Target: an HD domain-containing protein from Metazoa, possibly shown as a single domain.

Target sequence: MSKSVDEIIRLYKQYGDTNYLGEAVTKTQHSIQCAQIAEAEGSDIQVIIGALLHDIGHLIGLDEQTASMVTEGEDLGAKDHDILGSDYLKQIGFPSKICEIVKGHVQAKRYLVFKYPEYYSRLSDASKMTLEHQGGNMSENEASQFENSPLFETIISMRRWDEQAKNPEIPDNDIENYRNYLQQVINM

Starting design, a 94-residue minibinder: SAEELERRFEGAFRRGEALFERGDIPAASRLMGAVAWRVKEVRELLPPEARERIRRRAEELKRLAEEIERRLGEPDPSLPGLIRALAFIVRAAS

Structure prediction before any mutation:
Amino acid sequence: MSKSVDEIIRLYKQYGDTNYLGEAVTKTQHSIQCAQIAEAEGSDIQVIIGALLHDIGHLIGLDEQTASMVTEGEDLGAKDHDILGSDYLKQIGFPSKICEIVKGHVQAKRYLVFKYPEYYSRLSDASKMTLEHQGGNMSENEASQFENSPLFETIISMRRWDEQAKNPEIPDNDIENYRNYLQQVINM
Amino acid sequence: SAEELERRFEGAFRRGEALFERGDIPAASRLMGAVAWRVKEVRELLPPEARERIRRRAEELKRLAEEIERRLGEPDPSLPGLIRALAFIVRAAS
Repeated sequence: MSKSVDEIIRLYKQYGDTNYLGEAVTKTQHSIQCAQIAEAEGSDIQVIIGALLHDIGHLIGLDEQTASMVTEGEDLGAKDHDILGSDYLKQIGFPSKICEIVKGHVQAKRYLVFKYPEYYSRLSDASKMTLEHQGGNMSENEASQFENSPLFETIISMRRWDEQAKNPEIPDNDIENYRNYLQQVINM
Repeated sequence: SAEELERRFEGAFRRGEALFERGDIPAASRLMGAVAWRVKEVRELLPPEARERIRRRAEELKRLAEEIERRLGEPDPSLPGLIRALAFIVRAAS
């Protein structure tokens, strides 16, 4: 049994019960709902796990903040949670496809703001401010490169799932149910 | 089409039953969670008769899972999640 899979499960069990962005779901519920939607759409196992883990950077950041709170640290910014999560998964041996989905889900927001002007107007003030820290509206060159990436369609879908996965009516599920999937994808 | 959607749901329920019968409760729970999302997404596209067939299939599996939960002193930890997913499907298809 992989120690890396145990550590991922621990992060969700220890930090995942906190509220997700003021929504009626926890961070763990949000993550599992993304994976459920990905699976419902017929995605392969790597895409399903990319969806499950897309926000793992927030949990990693909370773990690091807990270790430093002895010194009365300030509120942890989730500025680069996509990069933090992607780098973490790469370091422990996850396939590059999963790492790219995790890294790309924030870029999808930047792209959609570029592509659909009405999308920006629907963002909350917090989402608009977060967008600015994450690089802002994509330039035309950035959008063209993003559109031509091999995972473009998957990463756009990931953003859609991210937006949908806020439904408190969907029953709780257990992160342990994904242990076998996590074990399968690691070192693929 | 509504017919294709219903065939896919029936296939998913058969697969979920097979997983449940062989004791792979985590896999059954993952599959029924995905089915719950799909039913929620497409229920307006399904005629009432198809929705009723889906409801009955989910109710049948839910009843079996509940019986196993009651009979075992320490059932698989994934079983409550499976039961909740099936209960949601019953409500969504009603």

Every structure and every outcome below is a computer model's view of the interface; nothing here was measured in a laboratory.

## Variant 1: P26I/K40F

The first variant was built on the starting design and carried two mutations in the binder's helix 2. P26 sat near the target's N177 without making much of it, and K40 came only loosely near the target's N167 and I170. P26I put a branched aliphatic side chain at the first site; K40F replaced a charged, flexible chain with an aromatic ring at the second.

P26I/K40F on the binder: predicted binding down vs. the running best, by a plain margin. The starting design stayed in place.

Both new side chains did find contacts in the model, I26 against N177 and F40 against N167. Meanwhile the binder's R30 lost its packing on N177. One possible reading is that I26 took up space R30 had been using, but the two mutations were not separated, so neither can be blamed alone.

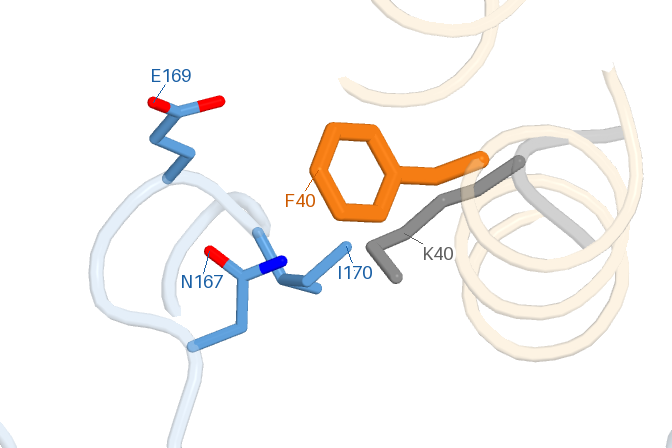
Close-up of K40F, with the old side chain in gray, the new one in orange and the target's N167, E169 and I170 in blue. Only one of the repeated predictions is pictured each time, with dashes for its possible hydrogen bonds; the description keeps to bonds found in a majority of the models.

## Variant 2: R38F

R38, also in helix 2, lay at the edge of the interface, with only slight contact to the target's A40. R38F exchanged its long positive side chain for an aromatic, uncharged one.

Relative to the running best, R38F was predicted to strengthen the association with the target, again by a plain margin. It became the new running best.

F38 itself touched A40 no more than the arginine had. The changes appeared around it: the binder's R8 now hydrogen-bonded to the backbone of A40, the backbone of the binder's S29 bonded to the target's N173, and R30 formed a salt bridge with the target's E39. A close approach between E41 of the binder and E41 of the target, two like charges, also disappeared. The gain probably came from this resettling rather than from any grip by F38 itself.

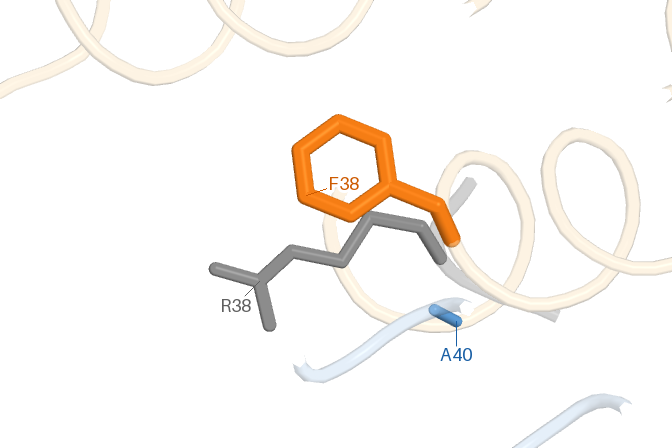
Close-up of R38F beside the target's A40.

## Variant 3: W37N/F38Y

W37 was the broadest contact in helix 2. It packed on the target's Q33, Q36, I37, N167 and I170, and also hydrogen-bonded to Q36. W37N replaced that large aromatic with a small polar side chain, and F38Y added a hydroxyl to the neighboring ring, which lay near A40.

In silico, W37N/F38Y should lower affinity for the target, and by a large margin. The running best was unchanged.

N37 kept packing only on I37 and I170, and its bond to Q36 was gone. Y38 had no steady contact, R8 lost its bond to the backbone of A40, and the binder's A34 no longer packed on E39. Asparagine is too small to cover the surface a tryptophan covers, which is the likely main cause, though the share owed to F38Y cannot be told from this pair.

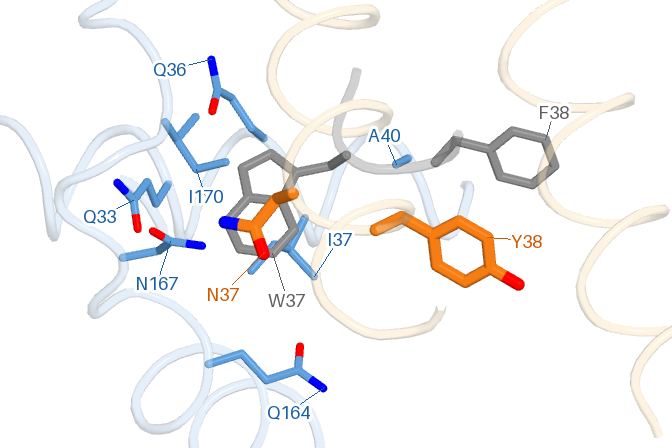
Close-up of W37N/F38Y with the target's Q33, Q36, I37, A40, Q164, N167 and I170.

## Variant 4: S29A/G81S

S29 in helix 2 made two hydrogen bonds, one from its backbone to the target's N173 and one from its side chain to N177. G81 in helix 4 had no steady contact. S29A removed a hydroxyl at the first site, and G81S introduced one at the second.

For the S29A/G81S variant, the predicted strength of binding grew, by a plain margin, and both mutations were carried forward.

A29 kept the backbone bond to N173 but gave up the side-chain bond to N177. S81 came close to the target's D172, N173, D174 and N177, though still lightly. R30 lost both its salt bridge with E39 and a hydrogen bond to Y181. A small polar side chain suits that polar stretch of the target, so S81 may have helped, but the pair was tested only together.

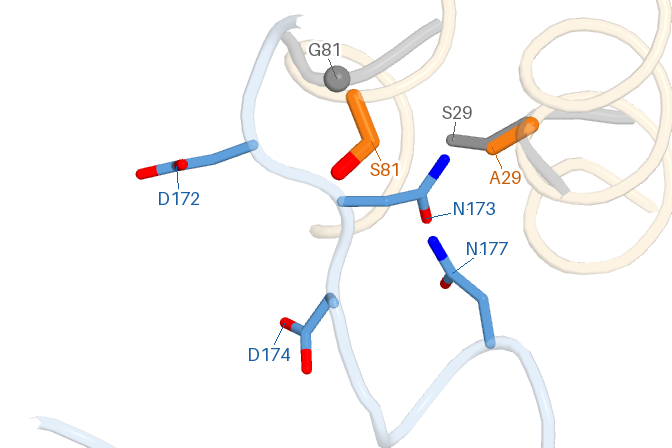
Close-up of S29A/G81S with the target's D172, N173, D174 and N177.

## Variant 5: S78A

S78 in helix 4 hydrogen-bonded to the target's N177. S78A removed the hydroxyl and left the side chain otherwise about as small.

For S78A, predicted binding to the target was steady, about level with the running best, which stayed as it was.

A78 remained near N177 but made no hydrogen bond. The model therefore seemed to place little value on that one bond, perhaps because other binder residues also engaged N177.

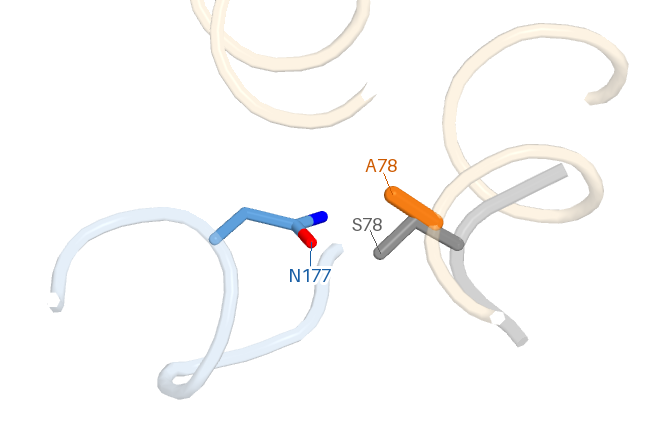
Close-up of S78A beside the target's N177.

## Variant 6: A12M

A12 in helix 1 had no steady contact with the target. A12M gave it a longer, flexible, nonpolar side chain.

A12M on the binder: predicted binding up vs. the running best, by a plain margin. The mutation was kept.

M12 only grazed the target's A40. Elsewhere, R30 regained its salt bridge with E39 and its hydrogen bond to Y181, and the binder's L31 now packed on E39. The benefit may have been mostly indirect, since M12 touched so little itself.

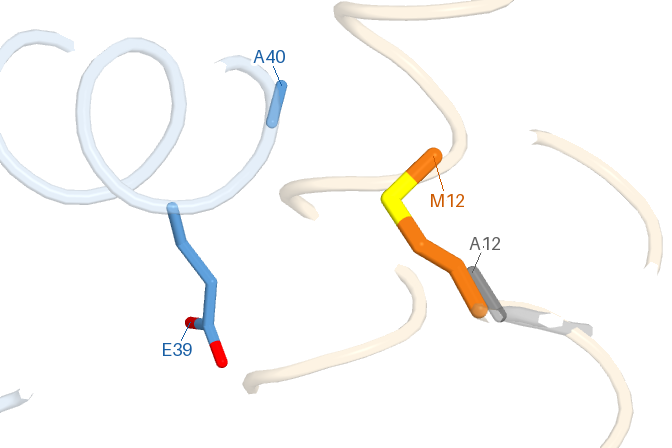
Close-up of A12M with the target's E39 and A40.

## Variant 7: R22Q/A28L

Neither R22 in helix 1 nor A28 in helix 2 had a steady contact with the target. R22Q removed a positive charge while keeping a polar side chain; A28L enlarged a small nonpolar one.

Relative to the running best, R22Q/A28L was predicted to strengthen the association with the target, by a plain margin. Both mutations joined the running best.

Q22 and L28 still made no steady contact. S81 now packed on N173 and hydrogen-bonded to N177, while R30 lost its links to E39 and Y181 once more and L31 stopped packing on E39. These mixed shifts do not clearly explain the gain, and the two mutations were not separated.

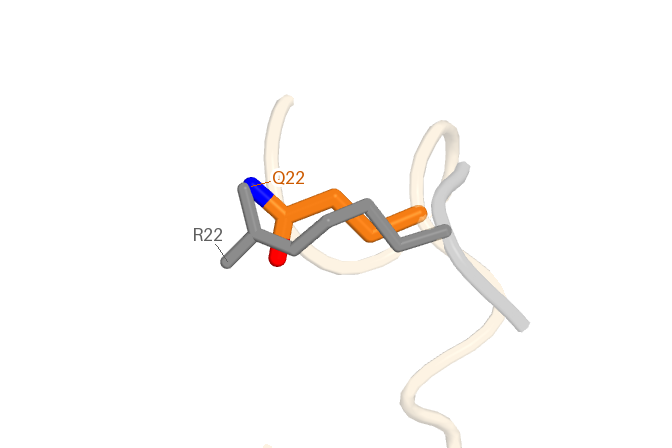
Close-up of R22Q, where no target residue is close enough to be drawn.

## Variant 8: R84Y

R84 in helix 4 packed on the target's P171 and hydrogen-bonded to the backbone of D172. R84Y replaced its long positive side chain with an aromatic ring bearing a hydroxyl.

In silico, R84Y should lower affinity for the target, by a plain margin. The running best kept its arginine.

Y84 still packed on P171, but the bond to D172 was gone. R30 also lost its packing on N177, and S81 its hydrogen bond to the same residue. Tyrosine could replace the arginine's packing but apparently not its polar reach.

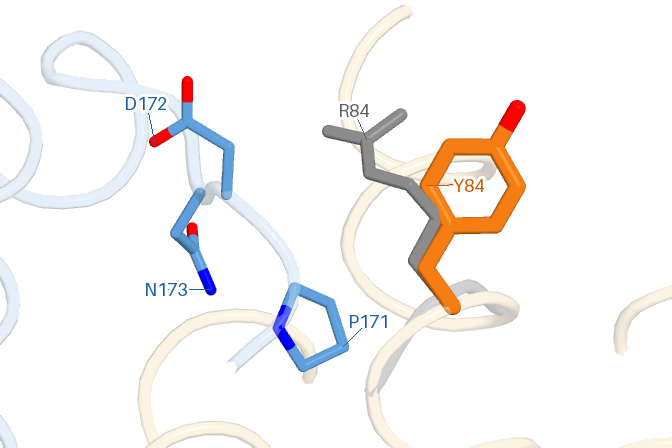
Close-up of R84Y with the target's P171, D172 and N173.

## Variant 9: S78T

Position 78 came up again, with S78 still hydrogen-bonded to N177. S78T kept the hydroxyl and added a methyl group.

For the S78T variant, the predicted strength of binding shrank, by a plain margin, and serine stayed.

T78 sat near N177 without the hydrogen bond. R84 gained packing on D172, but S81 lost its bond to N177 and the binder's F88 lost its packing on the target's E169. Since alanine had also lost the bond at position 78 at no predicted cost, the added bulk is the likelier problem here.

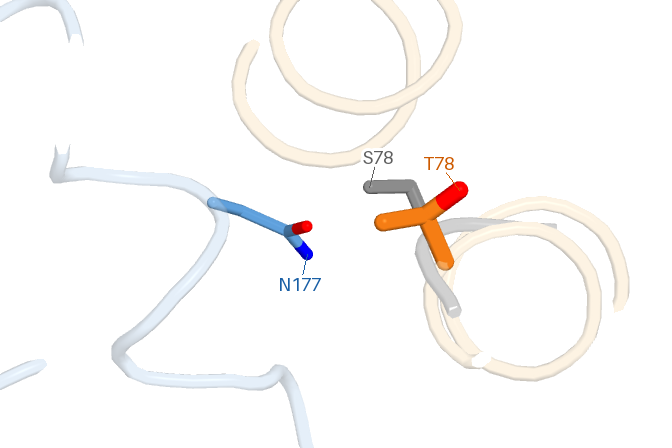
Close-up of S78T beside the target's N177.

## Variant 10: F88Y

F88 in helix 4 packed on the target's E169, I170 and P171. F88Y kept the aromatic ring and added a hydroxyl.

For F88Y, predicted binding to the target was steady, and the running best did not change.

Y88 still packed on I170 and P171, though not on E169. R30 regained its links to E39 and Y181 but lost its contacts with N177; S81 also lost its bond to N177, while K40 began to pack on I170. Keeping an aromatic ring against I170 and P171 was probably what mattered most at this position.

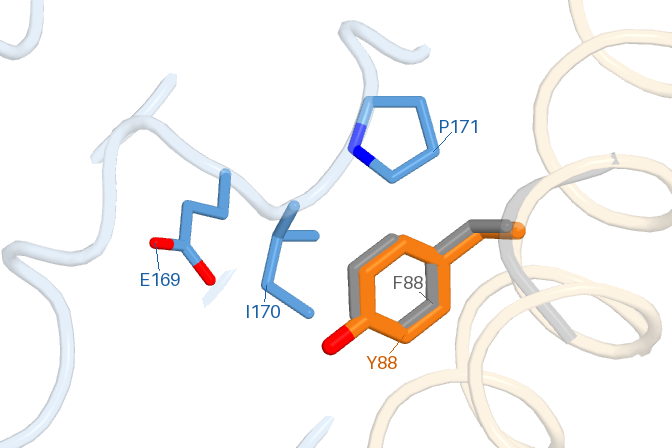
Close-up of F88Y with the target's E169, I170 and P171.

## Variant 11: G33Q

G33 in helix 2 ran close to the target's Q36 and N173, with no side chain of its own. G33Q placed a long polar side chain there.

G33Q on the binder: predicted binding down vs. the running best, by a large margin. Glycine was retained.

The model gave no trustworthy placement for Q33, so its new contacts cannot be read. The likely reason is size: a long side chain had to fit where there had been none.

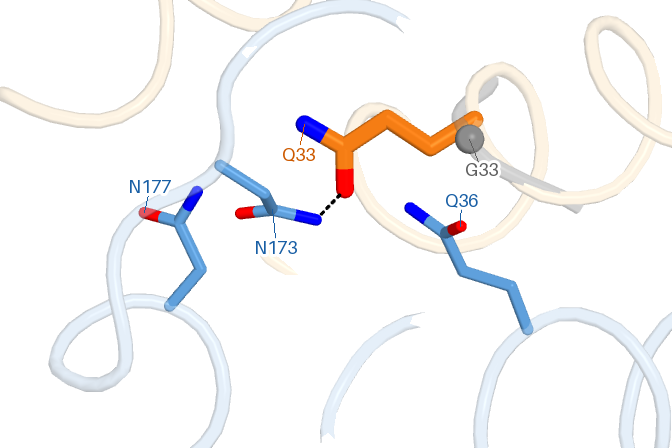
Close-up of G33Q with the target's Q36, N173 and N177.

## Variant 12: R8L

R8 in helix 1 hydrogen-bonded through its side chain to the backbone of the target's A40. R8L substituted a nonpolar side chain that cannot form such a bond.

Relative to the running best, R8L was predicted to weaken the association with the target, by a large margin. The arginine stayed.

L8 made no steady contact, and R84, over in helix 4, lost its packing on P171. Losing the polar link to A40 probably accounts for part of the drop.

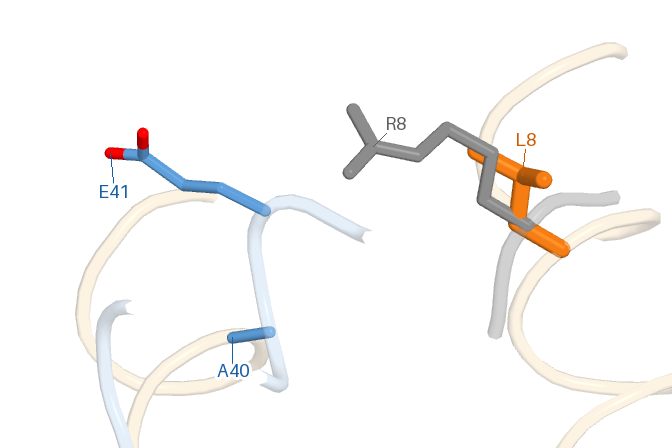
Close-up of R8L with the target's A40 and E41.

## Variant 13: R30A/F88E

R30 hydrogen-bonded to the backbone of the target's N177 and packed on N177, Y178 and Y181. F88 packed on E169, I170 and P171. R30A cut the first side chain short, and F88E turned the second from aromatic to negatively charged.

In silico, R30A/F88E should lower affinity for the target, by a large margin. Neither mutation was kept.

A30 still packed on Y178 and Y181 but lost N177, and E88 kept only P171. W37 lost its contacts with Q36, and A34 its packing on A40. New contacts from the binder's D24, P26 and L31 did not make up for this in the prediction. A negative charge near the target's E169 is a plausible liability, but the pair does not show which mutation cost more.

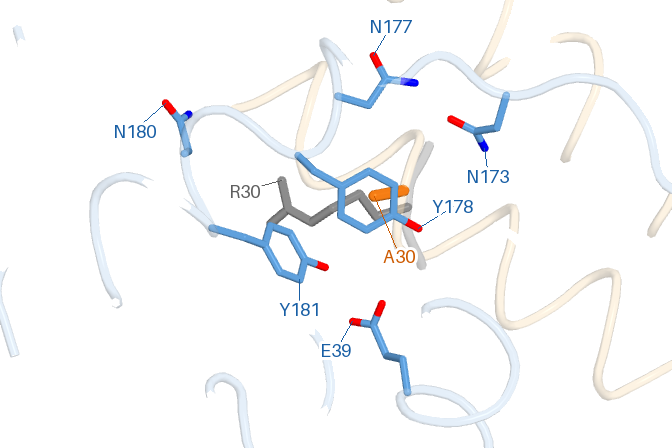
Close-up of R30A with the target's E39, N173, N177, Y178, N180 and Y181.

## Variant 14: L31N/R84Y

L31 in helix 2 lay lightly against the target's E39, while R84 held P171 and the backbone of D172. L31N swapped a nonpolar side chain for a polar one, and R84Y returned, this time in company.

For the L31N/R84Y variant, the predicted strength of binding shrank, by a large margin. The running best stood.

N31 touched E39 as lightly as leucine had, and Y84 was left with only a slight contact to P171. R84Y alone had cost less against the same running best, so L31N probably added to the loss, although its own contacts do not show how.

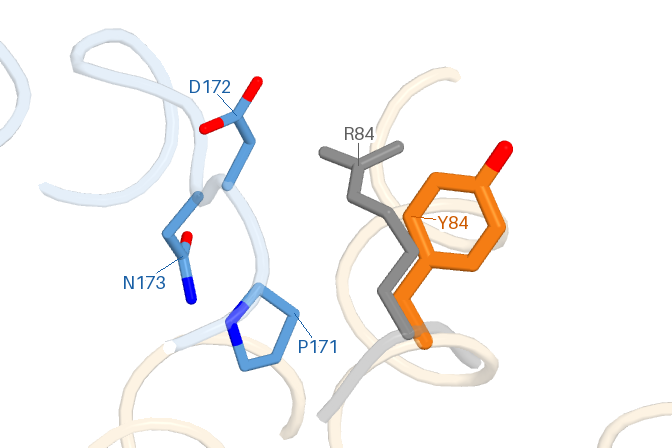
Close-up of R84Y with the target's P171, D172 and N173.

## Variant 15: A34K/R84N

A34 in helix 2 packed on the target's Q36, E39 and A40, and R84 made its usual contacts with P171 and D172. A34K put a long positive side chain in place of a methyl group; R84N shortened the arginine and removed its charge.

For A34K/R84N, predicted binding to the target was lower, by a large margin, and the running best was left unchanged.

Neither K34 nor N84 could be placed reliably, so there are no new contacts to interpret. Crowding by lysine at a tightly packed alanine is a reasonable suspicion, but R84N may have contributed as well.

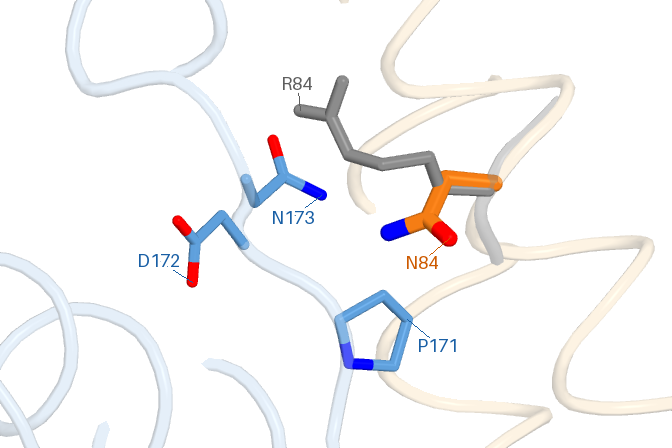
Close-up of R84N, laid onto the earlier design's pose, with the target's P171, D172 and N173.

## The best design and what this target wants

The overall best was the design reached with R22Q/A28L. It carried A12M, R22Q, A28L, S29A, R38F and G81S, and was predicted to bind far better than the starting design.

Final design: SAEELERRFEGMFRRGEALFEQGDIPALARLMGAVAWFVKEVRELLPPEARERIRRRAEELKRLAEEIERRLGEPDPSLPSLIRALAFIVRAAS

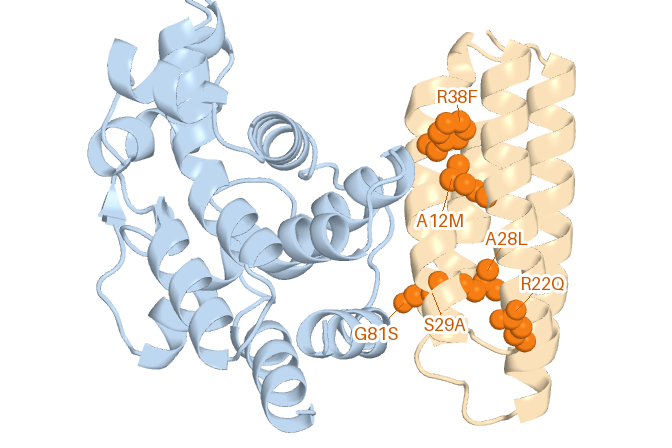
The whole final complex, with the target in pale blue, the binder in pale orange and the side chains that differ from the start as orange spheres.

The predictions favor a binder whose helix 2 lies close to the target and whose helix 4 holds the loop from E169 to D174. Position 37 appears to want a large aromatic, able to cover Q33, Q36, I37, N167 and I170. Position 88 wants an aromatic ring against I170 and P171: phenylalanine and tyrosine scored alike, while glutamate appeared only in a poor pair.

Arginine is favored at position 8, where it reaches the backbone of A40, and at position 84, where it combines packing on P171 with a bond to D172. Every replacement tried at 84 scored worse, though only tyrosine was tested alone. Arginine at position 30 also looks useful around N177, Y178 and Y181, but its removal was tested only alongside F88E.

Where the helices run close to the target, small residues are the safer choice. Glycine suits position 33, and alanine probably suits 34. At 78, serine or alanine is preferred to threonine. Serine at 81 fits the polar surface around N173 and N177, with the caution that it arrived together with S29A.

What to avoid, then, is bulk at the tight positions, the loss of the arginines at 8 and 84, and probably negative charge near E169. Some predicted gains, such as R38F and A12M, came from residues that barely met the target, so positions at the rim deserve testing too.